An arginine on a helix of the ribonuclease VapC from Thermococcaceae sat at the heart of this binding site, surrounded by side chains from all three CDR loops of a nanobody.

The target's sequence was: MGGVAVVDTNVLLYSVNRSSERYEEARDIINSLDRIVLPTIVVYEFVWNLAVAGASPQEAERTLSKILLNERVALADDRGYLLSAFELFGNLGLKHYNDSVILAIAKEVGTLASYDKKLRNRARKVGIKTIPEVLE

The starting nanobody was: QVQLQESGGGLVQAGGSLRLSCAASGSTSSISSAGWYRQAPGKQRELVAVIISESTSYADSVKGRFTISRDNAKNTVYLQMDSLRPEDTAVYYCNADLKDEVVDDYWGQGTQVTVSS

Modelled complex:
Amino acid sequence: MGGVAVVDTNVLLYSVNRSSERYEEARDIINSLDRIVLPTIVVYEFVWNLAVAGASPQEAERTLSKILLNERVALADDRGYLLSAFELFGNLGLKHYNDSVILAIAKEVGTLASYDKKLRNRARKVGIKTIPEVLE
Amino acid sequence: QVQLQESGGGLVQAGGSLRLSCAASGSTSSISSAGWYRQAPGKQRELVAVIISESTSYADSVKGRFTISRDNAKNTVYLQMDSLRPEDTAVYYCNADLKDEVVDDYWGQGTQVTVSS
Repeated sequence: MGGVAVVDTNVLLYSVNRSSERYEEARDIINSLDRIVLPTIVVYEFVWNLAVAGASPQEAERTLSKILLNERVALADDRGYLLSAFELFGNLGLKHYNDSVILAIAKEVGTLASYDKKLRNRARKVGIKTIPEVLE
Repeated sequence: QVQLQESGGGLVQAGGSLRLSCAASGSTSSISSAGWYRQAPGKQRELVAVIISESTSYADSVKGRFTISRDNAKNTVYLQMDSLRPEDTAVYYCNADLKDEVVDDYWGQGTQVTVSS
């Protein structure tokens, strides 16, 4: 596969949870990318979800460290997108601001990896490719 | 294919020592982080020690008695267990991840440690 993608929270979560029905697909997506772009909001959401799932602080730190220390992972500089999200996606409304920032970053990157049907639909409307290409 | 092989378990008297090893094979990539876990009969698997790069941390029950370390040249992680107690009796598992993989981790098959009183 290869290439560069912004990776959404649900892809990360499935990729580290062996009991998830999407584990294998999410893992393969992550491992196939040459470069993974993580918006900072995705990292915060990821850690929150690990806590909800009962992970200890030590387990969460280890999991996050593995991801963030990998050479293929780049943390996005959200500062450049905080205001442009209003300009590019202002018609989504304020309740979708987090999604708008993710989409603004993905617009520049070109590809979004996500299992969120609504976020994927919004991405495709502005020319962002989505992976997986089709949800089952 | 990447495999983790634990070794060094066995039967030991209380107060004794064991050194567990966890060697990664099937890849040229180095271990990035590793953890030792243990599971006693009828209990849930619990974290014992973690090494991330050069940083280590330990469960309270083993602090001061166990030491996690690694040898990058041998792609091996160790658990030195000193002052062993009967309650340390468990199957010990190694979990490790490699530098060239983003999310994959690997488990060994486990090695039995039995501490007699």

Residues are numbered sequentially along each chain, not by an antibody scheme. That central arginine was the target's Arg62. From there the binder's CDR3 ran past the target's Lys66 and Asn70, across a nonpolar patch around Ile30 and Ile67, and on to Arg27 and Arg18. Nothing here was measured in a lab: every structure was modelled, and every effect was judged from how well the computed interface held together.

The first mutant changed Ser33 to Thr in CDR1, where the serine hydrogen-bonded to the target's Arg62 and rested against it. Predicted affinity rose. Threonine kept both interactions and also reached the target's Lys66, probably because it retains the hydroxyl while adding a methyl that can lie against lysine's carbon chain. This became the best design so far.

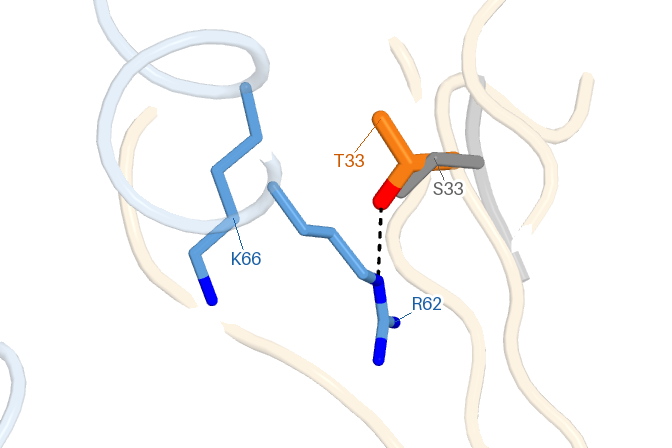
Ser33 to Thr beside the target's Arg62 and Lys66, with the old side chain gray, the new one orange and target residues blue. Throughout, dashed lines are the polar contacts of just the one model drawn; the description keeps to bonds found in a majority of the models.

In CDR3, Val102 to Thr altered a residue that lay against the target's Ile30, Ile36 and Asn70 and hydrogen-bonded to Asn31 through its backbone. The result was a large predicted loss, and the model could no longer place the binder reliably. Threonine has nearly valine's shape, so the likely problem was a hydroxyl among nonpolar neighbours.

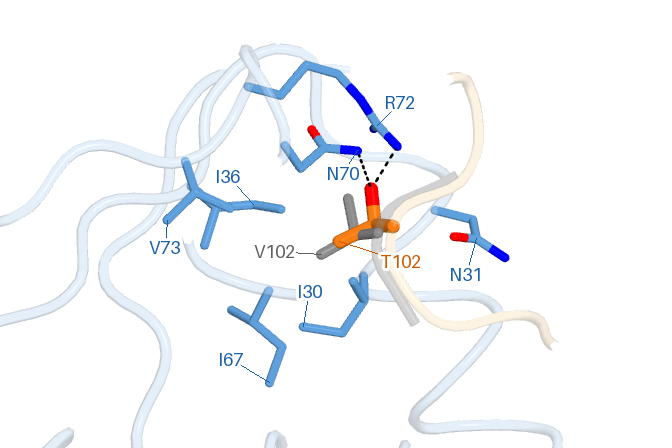
Val102 to Thr, with the target's Ile30, Asn31, Ile36, Ile67 and Asn70.

Asp97 to Glu lengthened a CDR3 side chain that formed a salt bridge with the target's Arg62 and leaned on Lys66. The swap was predicted to be very harmful, leaving no trustworthy pose. The charge was unchanged, which suggests that the extra methylene put the carboxylate out of position.

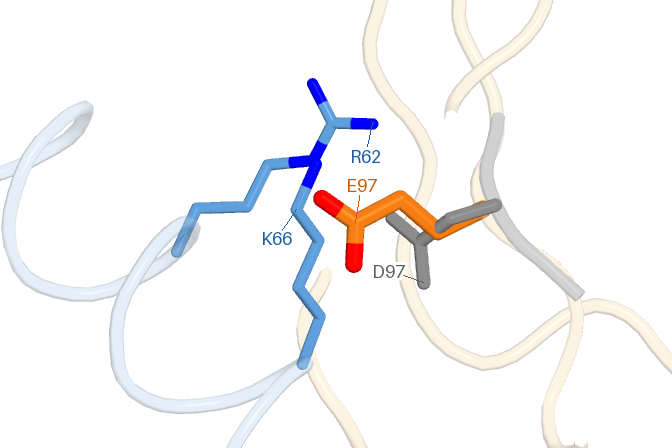
Asp97 to Glu, laid onto the earlier design's pose, with the target's Arg62 and Lys66.

The next mutant carried Ser57 to Leu in CDR2, where the serine only grazed the target's Gln58. Predicted affinity fell. Leucine did settle against the target's Gln58 and Glu61, and the binder's Asp104 gained a backbone hydrogen bond to Lys66, but the binder's Val103 lost touch with Ile67. New packing on a polar edge may have been a poor trade for a nonpolar contact elsewhere.

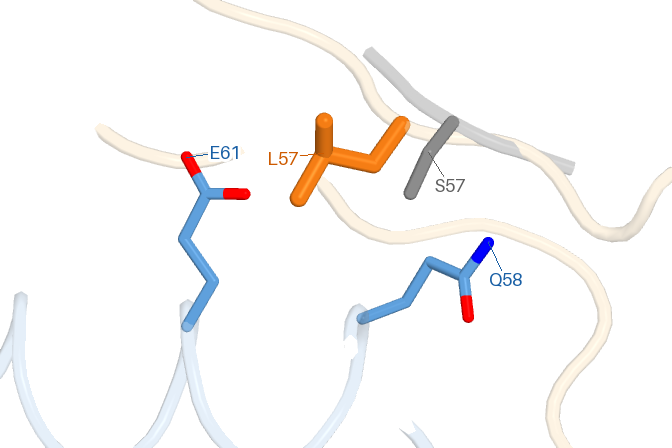
Ser57 to Leu next to the target's Gln58 and Glu61.

Asp105 to Glu changed a CDR3 residue that held the target's Arg18 by both a salt bridge and a backbone hydrogen bond. This brought a predicted loss. The backbone bond survived, but the salt bridge went, and the binder's Glu101 and Val102 lost their contacts with the target's Asn70. The binder gained a Leu47 contact with Gln58 and an Asp97 salt bridge with Lys66, which apparently did not compensate. Aspartate's shorter reach seemed to suit Arg18 better.

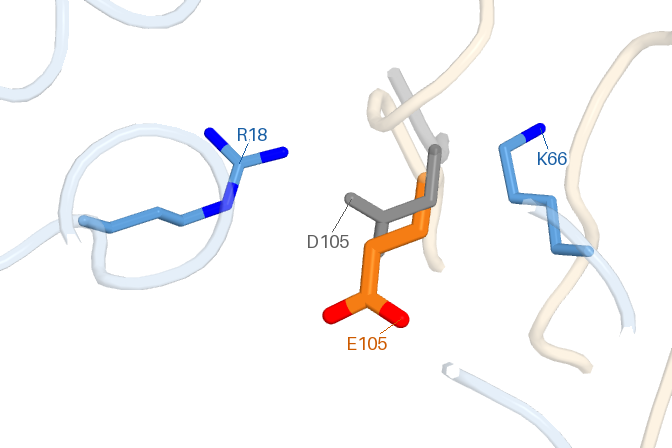
Asp105 to Glu, with the target's Arg18 and Lys66.

Val102 to Pro returned to the valine that nestled by the target's Ile30, Ile36 and Asn70 and bonded to Asn31. Predicted affinity fell sharply, and no dependable complex emerged. Proline is nonpolar, but it restricts the backbone and lacks an amide hydrogen, either of which could have disturbed the loop's fit.

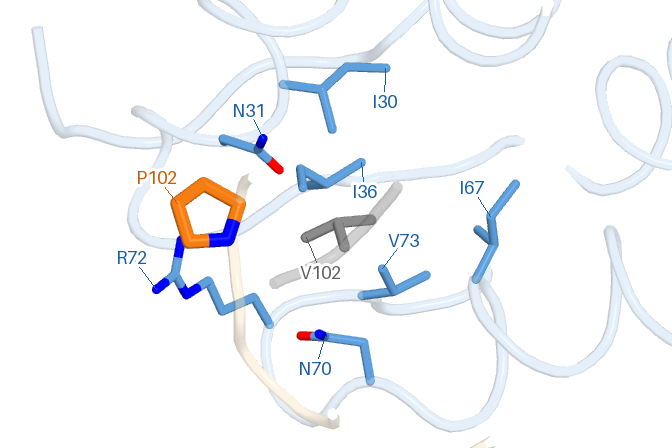
Val102 to Pro, laid onto the earlier design's pose, near the target's Ile30, Asn31, Ile36 and Asn70.

One mutant combined Ser32 to Asp with Thr33 to Ile in CDR1. The serine just brushed the target's Leu69, while the threonine hydrogen-bonded to Arg62 and touched Lys66. Together the swaps were predicted to be very harmful, and the binder's position became uncertain. Isoleucine has no hydroxyl to offer Arg62, and aspartate brought a charge near a leucine, but the two effects could not be separated.

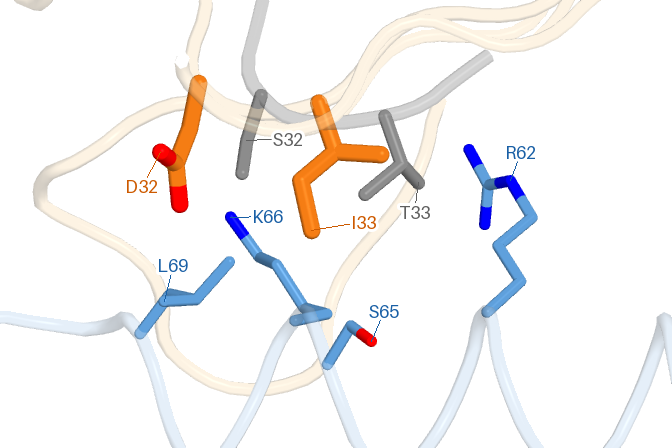
Ser32 to Asp and Thr33 to Ile, with the target's Arg62, Ser65, Lys66 and Leu69.

Asn95 to Gly removed a side chain at the base of CDR3, from a residue that hydrogen-bonded to the target's Arg62 through both side chain and backbone. A large predicted loss followed, without a credible pose. Glycine probably both deprived the arginine of a partner and loosened the backbone beside it.

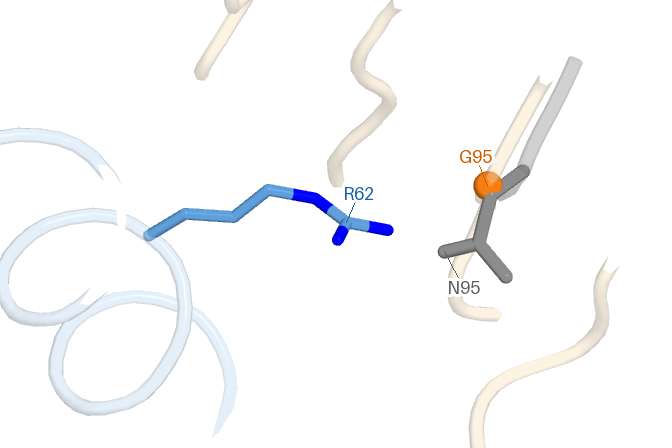
Asn95 to Gly beside the target's Arg62.

Further along CDR3, Lys99 to Val replaced a residue whose contact was a backbone hydrogen bond to the target's Asn70. The swap was predicted to be harmless, though no real help, and was not kept. Valine made the same bond, so the side chain seemed to matter little.

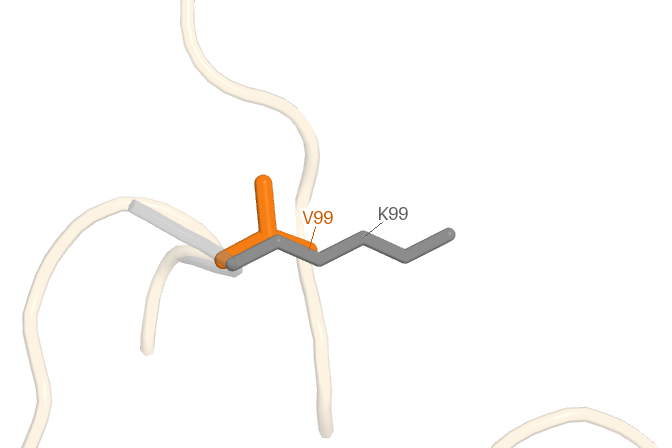
Lys99 to Val, with no target residue close enough to be drawn.

Val102 to Met put a longer, flexible side chain where valine met the target's Ile30, Ile36, Asn70 and Asn31. Predicted affinity dropped, less steeply than with threonine or proline, and the pose was again unreliable. Taken together, the swaps suggested that this position needed valine's compact shape as well as its nonpolar character.

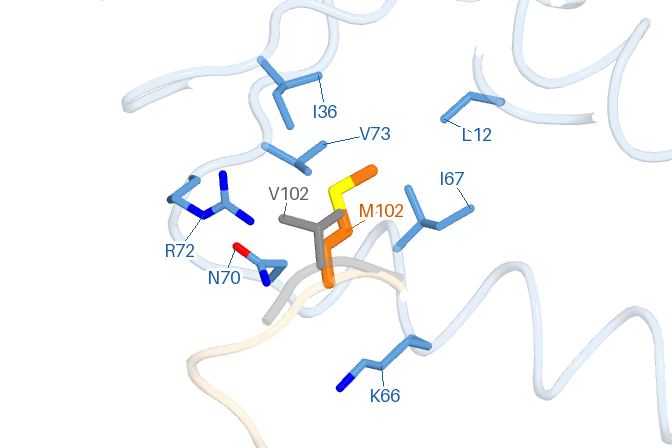
Val102 to Met among target residues including Leu12, Ile36, Ile67 and Val73.

Asp104 to Glu extended a CDR3 residue that lay against the target's Arg27, formed a salt bridge with it and hydrogen-bonded to Asn31. This was predicted to be harmful, and the model did not settle on a placement. With no contacts to inspect, one can only infer that a longer side chain crowded this stretch of the loop.

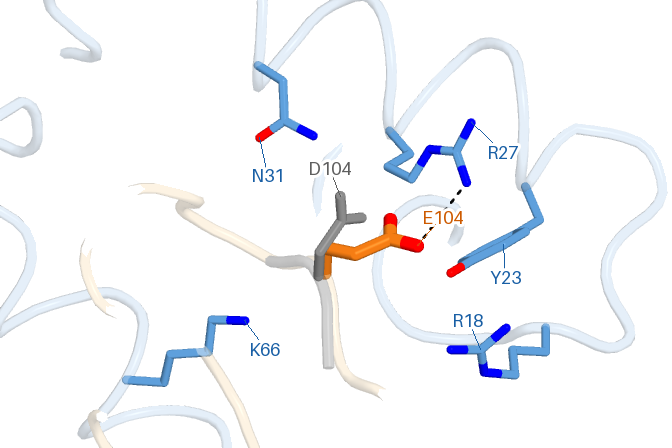
Asp104 to Glu, with the target's Arg18, Tyr23, Arg27, Asn31 and Lys66.

Another mutant paired Thr33 to Ser with Asp105 to Trp. The threonine engaged the target's Arg62 and Lys66, and the aspartate held Arg18. The predicted loss was large, and no convincing pose remained. Returning to serine gave up the earlier gain, yet the starting design had docked with that serine, so the bulky, uncharged tryptophan probably added damage of its own.

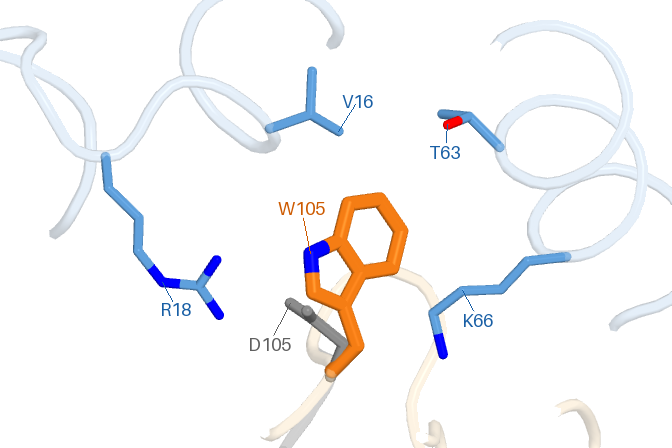
Asp105 to Trp, with the target's Val16, Arg18, Thr63 and Lys66.

In CDR2, Val50 to Asn made a polar residue of one that rested on the target's Arg62. Predicted affinity stayed about level, and valine was retained. Asparagine rested on the same arginine, suggesting that a side chain of modest size would serve here, polar or not.

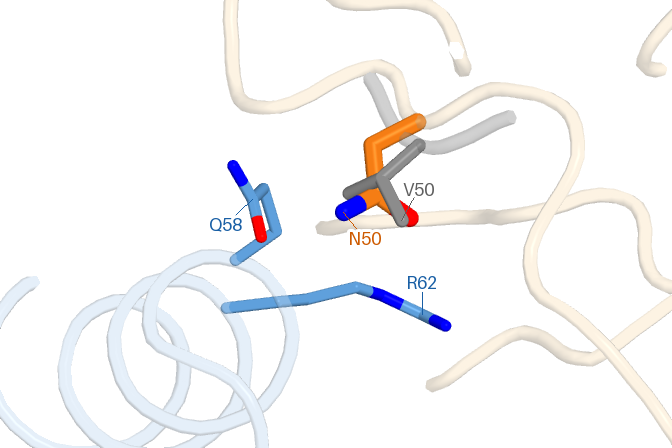
Val50 to Asn near the target's Gln58 and Arg62.

Gly35 to Ala in CDR1 came together with Asp100 to Ser in CDR3. The glycine scarcely reached the target's Arg62, and the aspartate made a backbone hydrogen bond to Arg72. The pair gave a large predicted gain and became the best design so far. Alanine now pressed on Arg62, serine kept the backbone bond, and the binder's framework Tyr37 moved its hydrogen bond from the target's Arg62 to Glu59. The new methyl may have filled a small gap, but neither swap was tried alone, so the credit belonged to the pair.

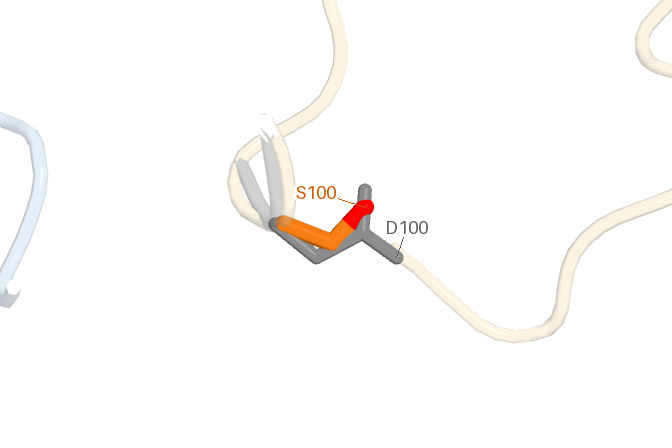
Asp100 to Ser, with no target residue close enough to be drawn.

On that background, Asp104 to Gly removed the side chain that paired with the target's Arg27 and hydrogen-bonded to Asn31. It was predicted to be helpful and was carried forward into the best design so far. Glycine only skimmed the target's Tyr23, Arg27 and Lys66, but the loop's contacts rearranged. The binder's Glu101 took over the salt bridge with Arg27 and leaned on Asn31, and Val102 gained a backbone bond to Asn31, although Val102 lost the target's Ile36 and Val103 lost Val16. Since glutamate had done worse here and glycine better, room or flexibility probably mattered more than charge.

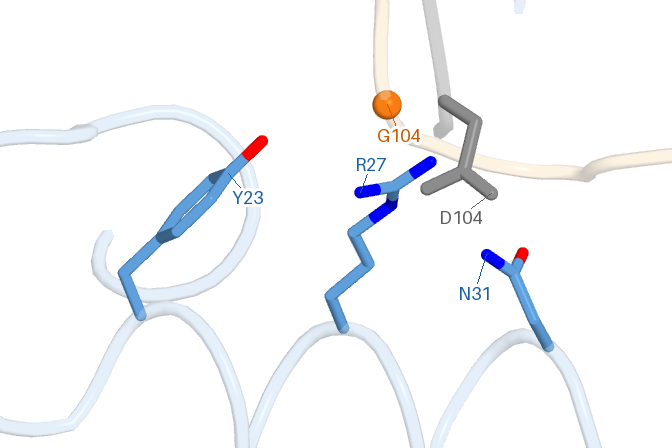
Asp104 to Gly, with the target's Tyr23, Arg27 and Asn31.

Val103 to Leu enlarged a CDR3 residue that sat among the target's Ser15, Arg27, Ile30 and Ile67, with a backbone hydrogen bond to Asn31. Predicted affinity fell steeply. Leucine added a backbone bond to Arg27 but no longer reached Ser15 or Ile67. The binder also lost the Glu101 salt bridge to Arg27, the Leu98 backbone bond to Lys66 and the Tyr37 bond to Glu59. The larger side chain likely could not seat as deeply and shifted the binder.

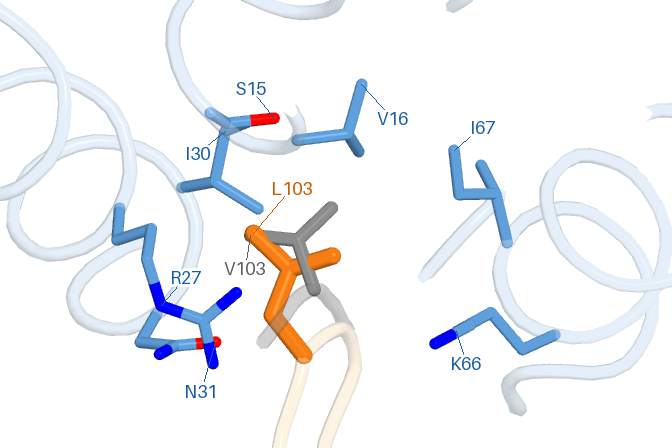
Val103 to Leu among target residues including Ser15, Arg27, Ile30 and Ile67.

Glu101 to Val changed the CDR3 residue that now formed the salt bridge with the target's Arg27, touched Asn31 and made backbone hydrogen bonds to Lys66 and Asn70. The swap was predicted to be very harmful. Valine preserved everything but the salt bridge, which pointed to that charge pair as the important loss.

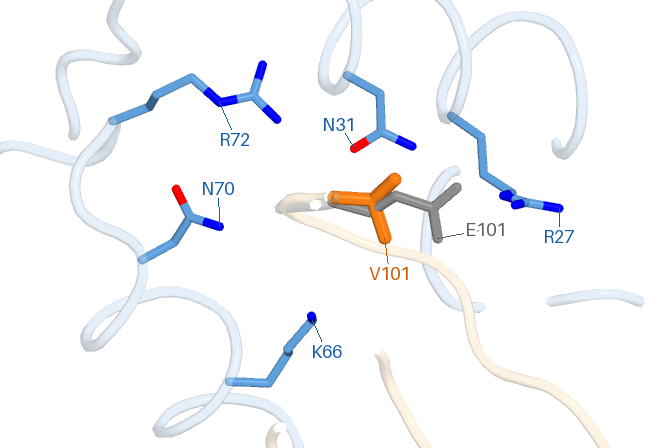
Glu101 to Val, with the target's Arg27, Asn31, Lys66, Asn70 and Arg72.

The best design overall carried Ser33 to Thr, Gly35 to Ala, Asp100 to Ser and Asp104 to Gly. Its interface was modelled with confidence, and it showed a large predicted gain over the start.

Its sequence was: QVQLQESGGGLVQAGGSLRLSCAASGSTSSISTAAWYRQAPGKQRELVAVIISESTSYADSVKGRFTISRDNAKNTVYLQMDSLRPEDTAVYYCNADLKSEVVGDYWGQGTQVTVSS

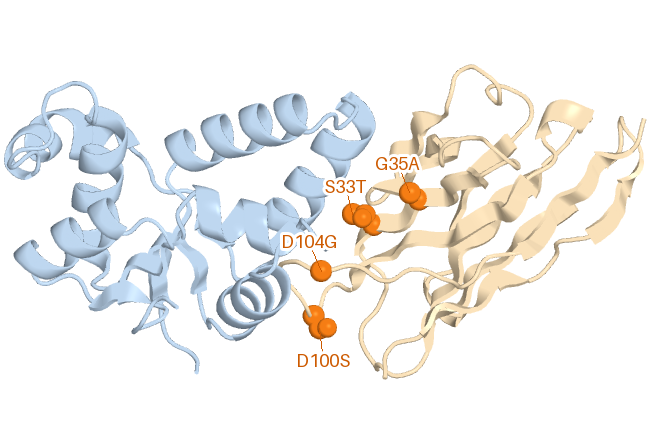
The final complex, with the target pale blue, the binder pale orange and side chains that differ from the start as orange spheres.

The predictions favored a binder that enclosed the target's Arg62 closely, using Thr33 and Asn95 for hydrogen bonds, Asp97 for a salt bridge, and Ala35, Val50 and Ile52 for packing. They also favored acidic partners for the site's outlying arginines, with the binder's Glu101 facing Arg27 and Asp105 facing Arg18. On the patch around the target's Ile30 and Ile67, compact valines at binder positions 102 and 103 beat every alternative tried. Glycine did best at binder position 104, while positions 50 and 99 tolerated the swaps made there.

The changes to avoid, by the same predictions, were lengthening the binder's aspartates, removing the Asn95 side chain or the Glu101 charge, making either CDR3 valine larger, putting a polar residue or proline at 102, and adding a leucine at 57 on the polar rim.